Researcher: The target is a DUF4326 domain-containing protein from Rhodobacterales.

Target sequence: MTPRRIHWTRFEGKLPAGAKSIARPSRWGNPFRIGDPHPDHGHPMTRDDVVDLFADWIGRPEQQALRSLARPALAGHDLACSCPDGARCHGDGWLALLAAPDDGA

Starting minibinder: SLLSLVRELFSIFKRHGFDDEEVDESGRKYEREVREMLRSHGRRELARKLSKKMVNLVERRLEEEENVDESFYREMRSLLRRLKRYHKNQ

Co-folded model of the target and the binder:
Amino acid sequence: MTPRRIHWTRFEGKLPAGAKSIARPSRWGNPFRIGDPHPDHGHPMTRDDVVDLFADWIGRPEQQALRSLARPALAGHDLACSCPDGARCHGDGWLALLAAPDDGA
Amino acid sequence: SLLSLVRELFSIFKRHGFDDEEVDESGRKYEREVREMLRSHGRRELARKLSKKMVNLVERRLEEEENVDESFYREMRSLLRRLKRYHKNQ
């Protein structure tokens, strides 16, 4: 069973069994918001921007503690957020990270 | 009124860091349900159903939300008491 990113909102009822929410205000949420100024370029960020920035940001050394907390909490679980099915999402970054070997070994 | 309770509920979520798009979309859906209820000949039954849905939502958020400050819990408990009172009177 390969974990997937699934669509769910807190207003649609109970979180599916075995899933973990990564939507704000969860600590697993994306700190980059669509529409905010891009940290490097200044333009309003698109969905692609916030997803790309998250994937880079979560892999940085400064986020090692967050990754260490995330692995036991999220690894092996479907990851739920409010993004439409098929849309890019910061959950893609979590799934890629959690599929790779633990960097704390 | 139920509409004011809906508005207060989604205002709490918005103030406490929930995703704007999710809160705004769901808030509009709940307000639409209230307006449809107010136009309905079965208003009492719809009010009971909708207020119960809101009670269940608030109870779940109080139980499941993390990484929110204490004021969120305080505001939601206060709203929950008023929602339950409204529901009981339907």
């Amino acid at each position: 069973m390969t974990p997937r990113r699934i669509h769910w909102t807190r207003f649609e009822g109970k979180l599916p069994a075995g899933a973990k929410s990564i939507a704000r205000p969860s600590r697993w949420g994306n700190p980059f918001r669509i529409g905010d100024p891009h940290p490097d370029h200044g333009h309003p960020m698109t969905r692609d921007d916030v997803v790309d920035l998250f994937a880079d940001w979560i892999g940085r050394p400064e986020q090692q503690a967050l990754r260490s907390l995330a692995r036991p909490a999220l690894a092996g679980h479907d990851l739920a957020c409010s993004c439409p099915d098929g849309a890019r999402c910061h959950g893609d970054g979590w799934l890629a990270l959690l599929a790779a070997p633990d960097d704390g070994a | 009124s139920l509409l004011s309770l809906v508005r207060e509920l989604f205002s709490i979520f918005k103030r406490h860091g929930f995703d704007d798009e999710e809160v705004d979309e769901s808030g509009r859906k709940y307000e639409r349900e209230v307006r449809e209820m107010l136009r309905s000949h079965g208003r009492r039954e719809l009010a009971r159903k909708l207020s119960k849905k809101m009670v269940n939502l608030v109870e779940r958020r109080l139980e499941e939300e993390e990484n929110v400050d204490e004021s969120f819990y305080r505001e939601m408990r206060s709203l929950l008491r008023r929602l339950k009172r409204y529901h009981k009177n339907q």

Modeller: All structures and binding effects here are computed, not measured.

Researcher: For the first trial, how does H16V affect the binder's recognition of the target?

Modeller: Predicted recognition suffers. The binder's His16, in helix 1, only grazes target Pro25, as does valine. Elsewhere, binder Asn67 loses its hydrogen bond to the Pro25 backbone, so the cost may be indirect. The starting design remains the incumbent.

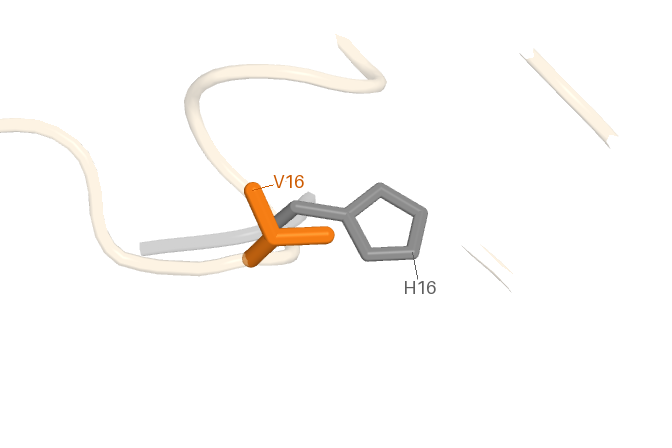
H16V, with no target residue near enough to draw; close-ups show old side chains in gray, new ones in orange and target residues in blue. Throughout, dashed lines are the polar contacts of just the one model drawn; only those that persist from model to model count as bonds in the text.

Researcher: Is the E22D variant a stronger binder than the incumbent?

Modeller: Yes, it is predicted to be stronger. In helix 2, Glu22 rests against the target's Thr9, Phe11 and Ser82 and hydrogen-bonds to its Arg10 backbone. Aspartate bonds to Thr9 instead, still touching Phe11 and Ser82, while the binder's Gly17 backbone gains a hydrogen bond to target Arg33. The shorter acid probably fits more snugly. E22D is carried forward.

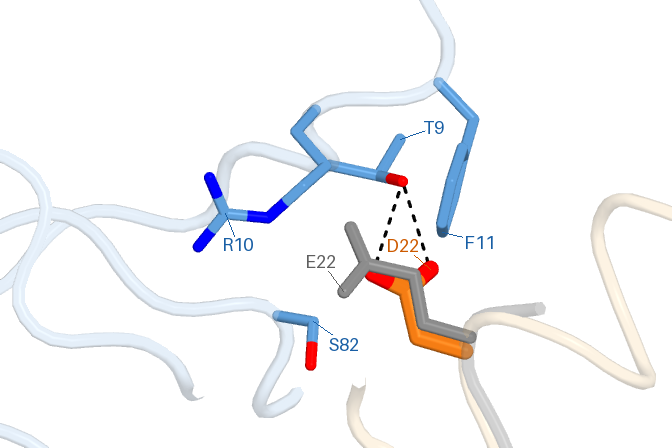
E22D with target Thr9, Arg10, Phe11 and Ser82.

Researcher: Estimate whether D20P+L38E improves, impairs or maintains binding.

Modeller: It likely impairs it, so the incumbent stays. Both sit in helix 2: position 20 only brushes target Arg33 before and after, and position 38 has no lasting target contact. The bond from binder Gly17 to Arg33 disappears. Proline may distort the nearby backbone, but L38E could also contribute.

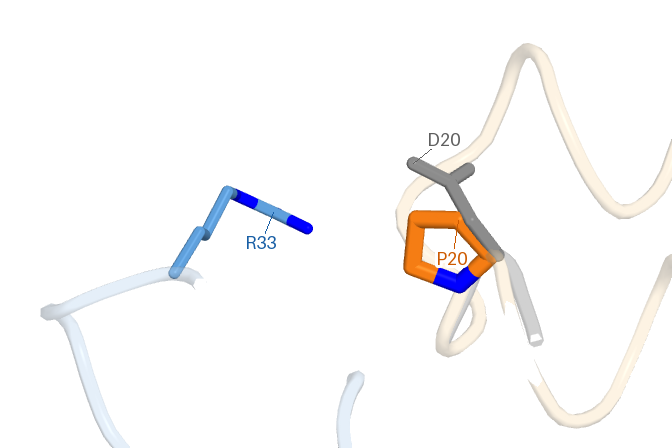
D20P with target Arg33.

Researcher: Quick check on F18K+R61K+E65Y+N67D: gain, loss or wash?

Modeller: A large predicted loss, with no reliable bound structure. In the incumbent's loops, Phe18 lies against the target's Arg10 and Pro25, Glu65 forms a salt bridge with Arg10, and Asn67 bonds to the Pro25 backbone. Arg61, in helix 3, bonds to the Arg10 backbone. Adding a positive charge near Arg10 while removing its acidic partner is plausibly harmful, though no replacement is isolated.

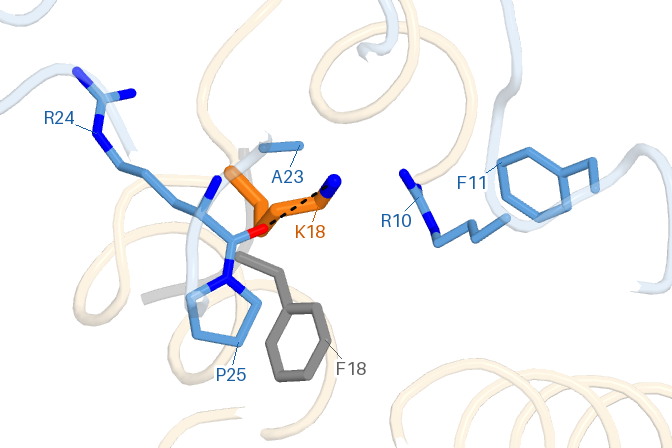
F18K with target Arg10, Phe11, Ala23, Arg24 and Pro25.

Researcher: Would V23Q+R60Y+R61D+V68L hurt how the binder sticks?

Modeller: Yes, it's predicted to hurt badly, leaving the binder's placement uncertain. Val23 in helix 2 and Val68 in a loop normally give nonpolar contact to the target's Phe11 and Pro25, respectively. Binder Arg60 and Arg61 sit near like charges, target Lys14 and Arg10. Any relief from repulsion may be outweighed by disturbed packing.

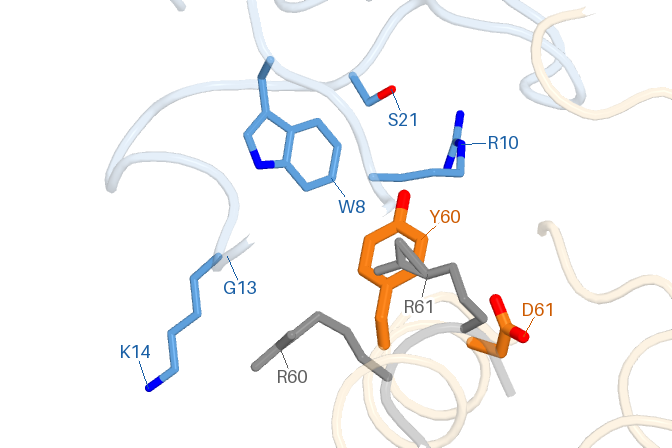
R60Y+R61D, overlaid on the incumbent's pose, with target Trp8, Arg10, Gly13, Lys14 and Ser21.

Researcher: Is F10Q worth pursuing for binding?

Modeller: No, it is predicted to bind far worse. The binder's Phe10, in helix 1, presses against the target's Phe11. Glutamine still reaches that ring, but the binder shifts: its Asp22 leaves Phe11 and its Asn67 loses the bond to target Pro25. A polar amide is probably a poor substitute for a nonpolar ring here.

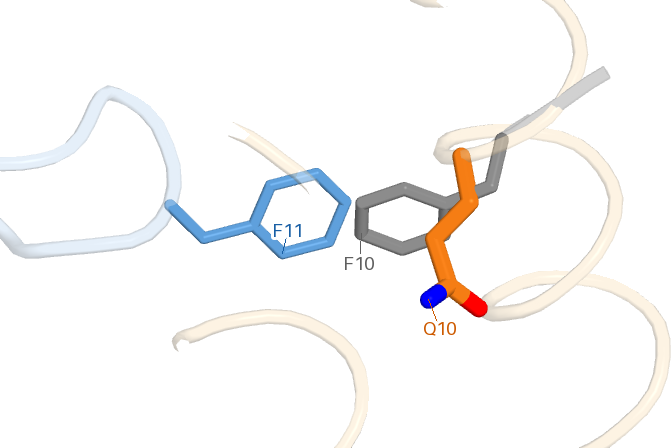
F10Q with target Phe11.

Researcher: What does F10V+F13Y+D19Y+Y30S do to recognition?

Modeller: Predicted recognition suffers greatly, and no dependable pose emerges. The incumbent's Phe10 and Phe13 meet target Phe11 from helix 1, and its Tyr30 bonds to the Phe11 backbone from helix 2. Its loop residue Asp19 forms a salt bridge with target Arg24. The variant reshapes Phe11's surroundings and removes that charge pair, so blame can't be apportioned.

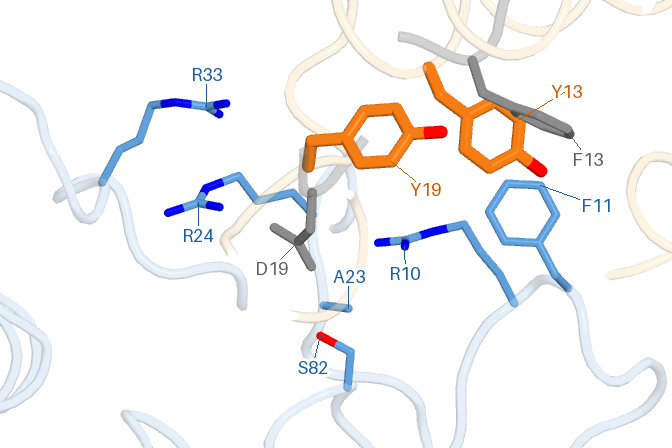
D19Y+F13Y with target Arg10, Phe11, Ala23, Arg24, Arg33 and Ser82.

Researcher: Does Y73F bind more strongly than the incumbent?

Modeller: No, much more weakly in the prediction, with no trustworthy pose. The binder's Tyr73, in helix 4, has no persistent target contact, so the interface doesn't explain this. Its hydroxyl might support the binder's own fold, but that is speculation.

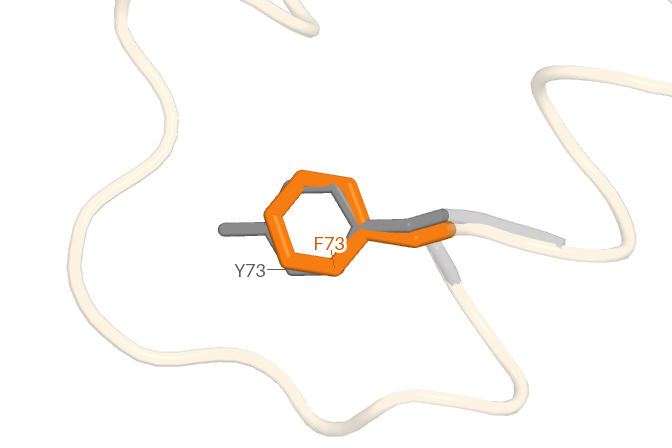
Y73F, overlaid on the incumbent's pose, with no target residue near enough to draw.

Researcher: Would you expect F13W to improve, impair or maintain binding?

Modeller: It likely impairs it severely. Tryptophan lies against target Phe11 just as the binder's Phe13 does, so the contacts alone give no explanation. The larger ring may fit this space less well.

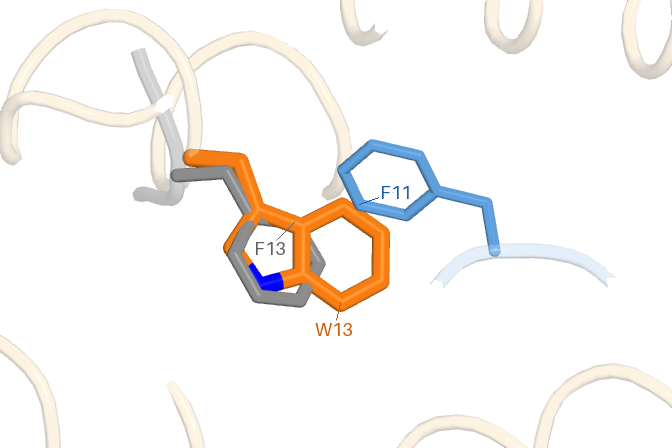
F13W with target Phe11.

Researcher: D19Q+D20Q+K29S+E66G: gain, loss or wash?

Modeller: A heavy computed loss, without a credible pose. It removes the salt bridges from binder Asp19 to target Arg24 and from binder Lys29, in helix 2, to target Glu12. The binder's Asp20 only skims target Arg33, and its Glu66 only skims Pro25 and Arg27. Losing acids beside this arginine-rich surface may matter, but Lys29 changes too.

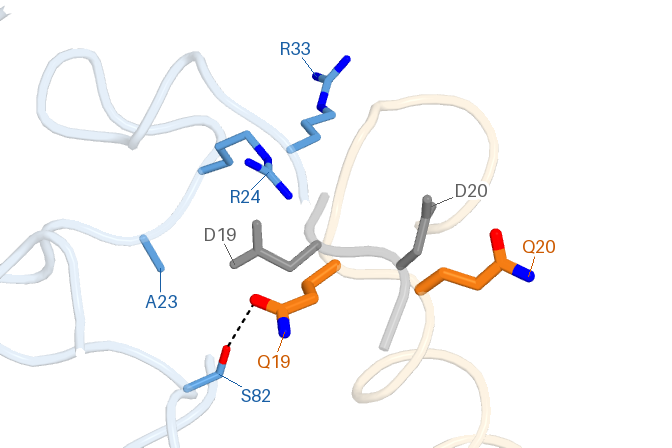
D19Q+D20Q with target Ala23, Arg24, Arg33 and Ser82.

Researcher: Would F10Y+E65G weaken the binder's hold?

Modeller: Yes, it's predicted to weaken it sharply, and the binding position becomes unclear. Tyrosine adds a hydroxyl to the ring that meets target Phe11, while glycine removes the binder's Glu65 salt bridge and packing with target Arg10. Either could be responsible.

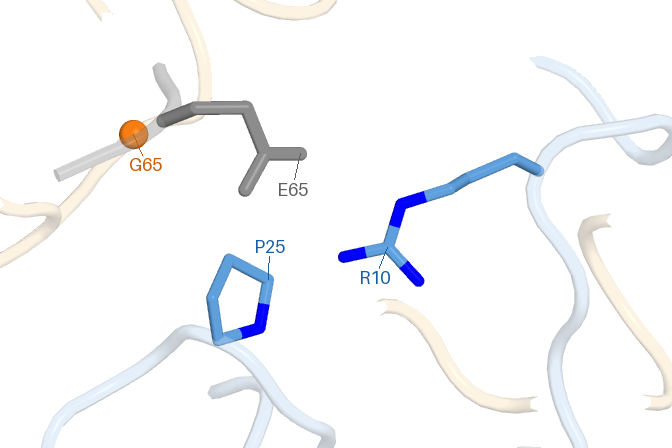
E65G with target Arg10 and Pro25.

Researcher: Is R61G+K88R worth pursuing?

Modeller: Yes, it is predicted to bind better and becomes the incumbent. Binder Arg61 bonds to the target's Arg10 backbone but brings two positive charges together; glycine makes no stable contact. The binder's Arg60 now bonds to that backbone, its Phe13 reaches Arg10, and its Asp20 forms a salt bridge with target Arg33. Binder Glu65 stops packing against Arg10 but keeps its salt bridge.

Less crowding and repulsion is a plausible reason. Position 88, in helix 4, has no regular target contact either way, though its effect isn't separated.

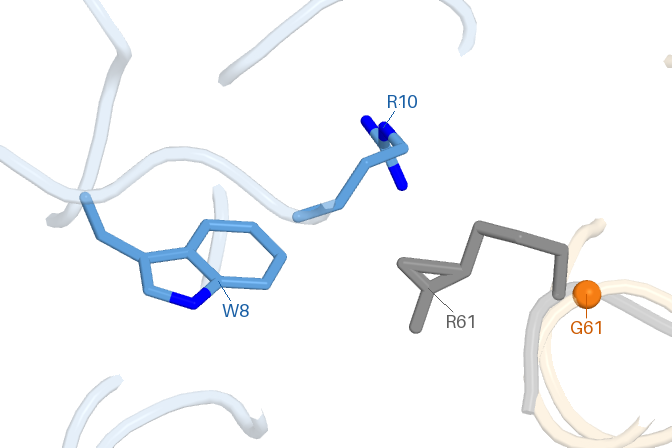
R61G with target Trp8 and Arg10.

Researcher: How does F13Y+Y30W affect recognition?

Modeller: It suffers badly in the prediction, which finds no convincing pose. Binder Phe13 now touches both Arg10 and Phe11 on the target, while binder Tyr30 rests on Phe11 and bonds to its backbone. An added hydroxyl at 13 or a bulkier ring at 30 could upset that fit; this trial can't distinguish them.

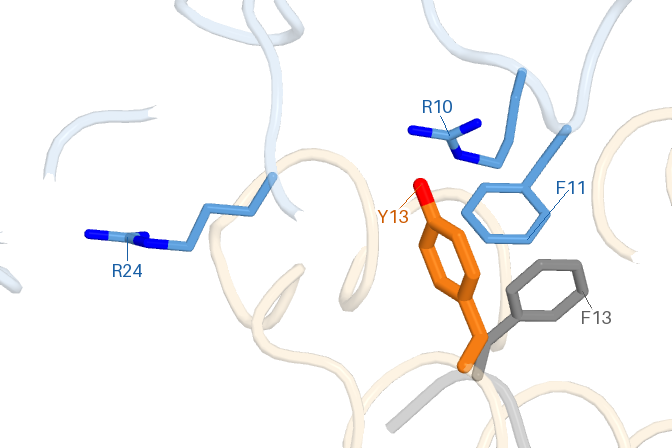
F13Y, overlaid on the incumbent's pose, with target Arg10, Phe11 and Arg24.

Researcher: Is F10I+E65D stronger than the incumbent?

Modeller: No, it is predicted to be far weaker, with an unresolved pose. Isoleucine is nonpolar but lacks the flat ring that Phe10 offers target Phe11. Aspartate keeps Glu65's charge but may fall short of target Arg10. Both explanations remain open.

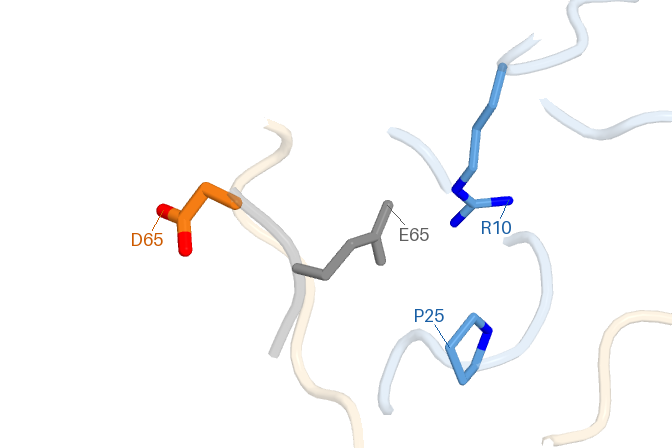
E65D with target Arg10 and Pro25.

Researcher: What is your estimate for F10Y+R60K?

Modeller: It likely impairs binding greatly. Tyr10 still meets target Phe11. Whereas the binder's Arg60, in helix 3, bonds to the target's Arg10 backbone and leans on Lys14, lysine bonds to the Gly13 backbone instead. Binder Asn67 gains packing against target Pro25, but binder Phe13 leaves Arg10, Tyr30 loses its bond to Phe11, and Lys53 loses its salt bridge with target Glu12. Either replacement could drive this loosening.

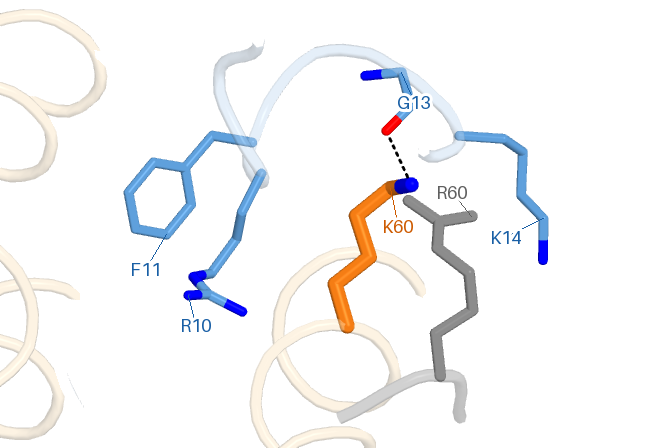
R60K with target Arg10, Phe11, Gly13 and Lys14.

Researcher: And K29R+Y30W+G42S+V55I: gain, loss or wash?

Modeller: A predicted gain, and it is carried forward. Binder Arg29 keeps lysine's salt bridge with target Glu12 and also packs against it. Trp30 stays on target Phe11, trading tyrosine's backbone bond for a hydrogen bond to Glu12. Positions 42, in a loop, and 55, in helix 3, make no sustained target contact before or after.

A better grip on Glu12 may explain the gain, though no replacement earns sole credit. Since Trp30 is tolerated here, F13Y becomes the likelier culprit in F13Y+Y30W.

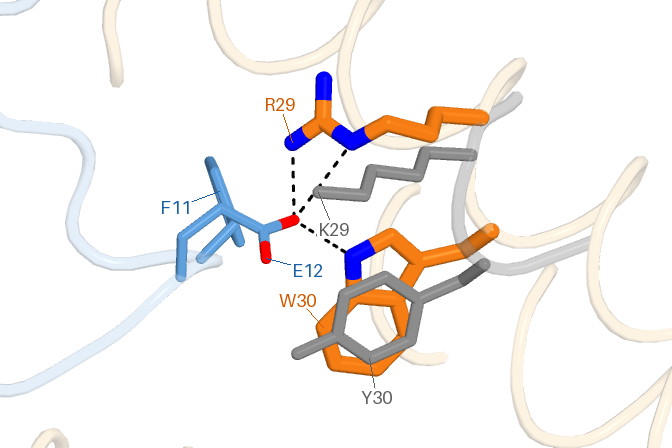
Y30W+K29R with target Phe11 and Glu12.

Researcher: Which design comes out best overall?

Modeller: The one carrying E22D+K29R+Y30W+G42S+V55I+R61G+K88R. It is predicted to bind far better than the start, with a confidently modelled interface.

Its sequence: SLLSLVRELFSIFKRHGFDDEDVDESGRRWEREVREMLRSHSRRELARKLSKKMINLVERGLEEEENVDESFYREMRSLLRRLKRYHRNQ

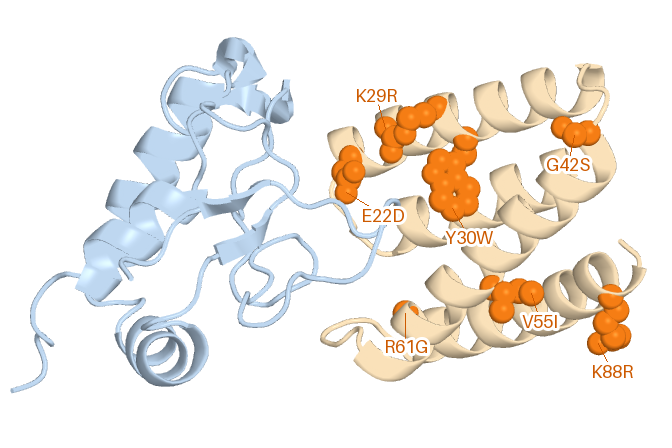
The final complex, with the target pale blue, the binder pale orange and side chains differing from the start as orange spheres.

Researcher: What does this target want from a binder?

Modeller: The predictions favor enclosing the target's Phe11 with the binder's Phe10, Phe13, Val23, Ser26, Trp30 and Leu57, a mostly nonpolar set. Keep phenylalanine at 10 and 13: every variant altering either fares much worse, although only F10Q and F13W are isolated.

Around that center, they favor complementary charges. The binder's Asp19, Asp20, Glu21 and Glu65 pair with target Arg24, Arg33, Arg47 and Arg10, respectively, while its Arg29 and Lys53 meet target Glu12. The short Asp22 suits target Thr9, binder Arg60 holds the Arg10 backbone, and binder Phe18, Asn67 and Val68 secure target Pro25.

The predictions lean against stripping those acids, making the packing residues polar, or keeping a bulky positive side chain at 61 beside target Arg10. They also favor retaining the binder's His16 and Tyr73, whose replacement costs predicted binding despite little or no target contact.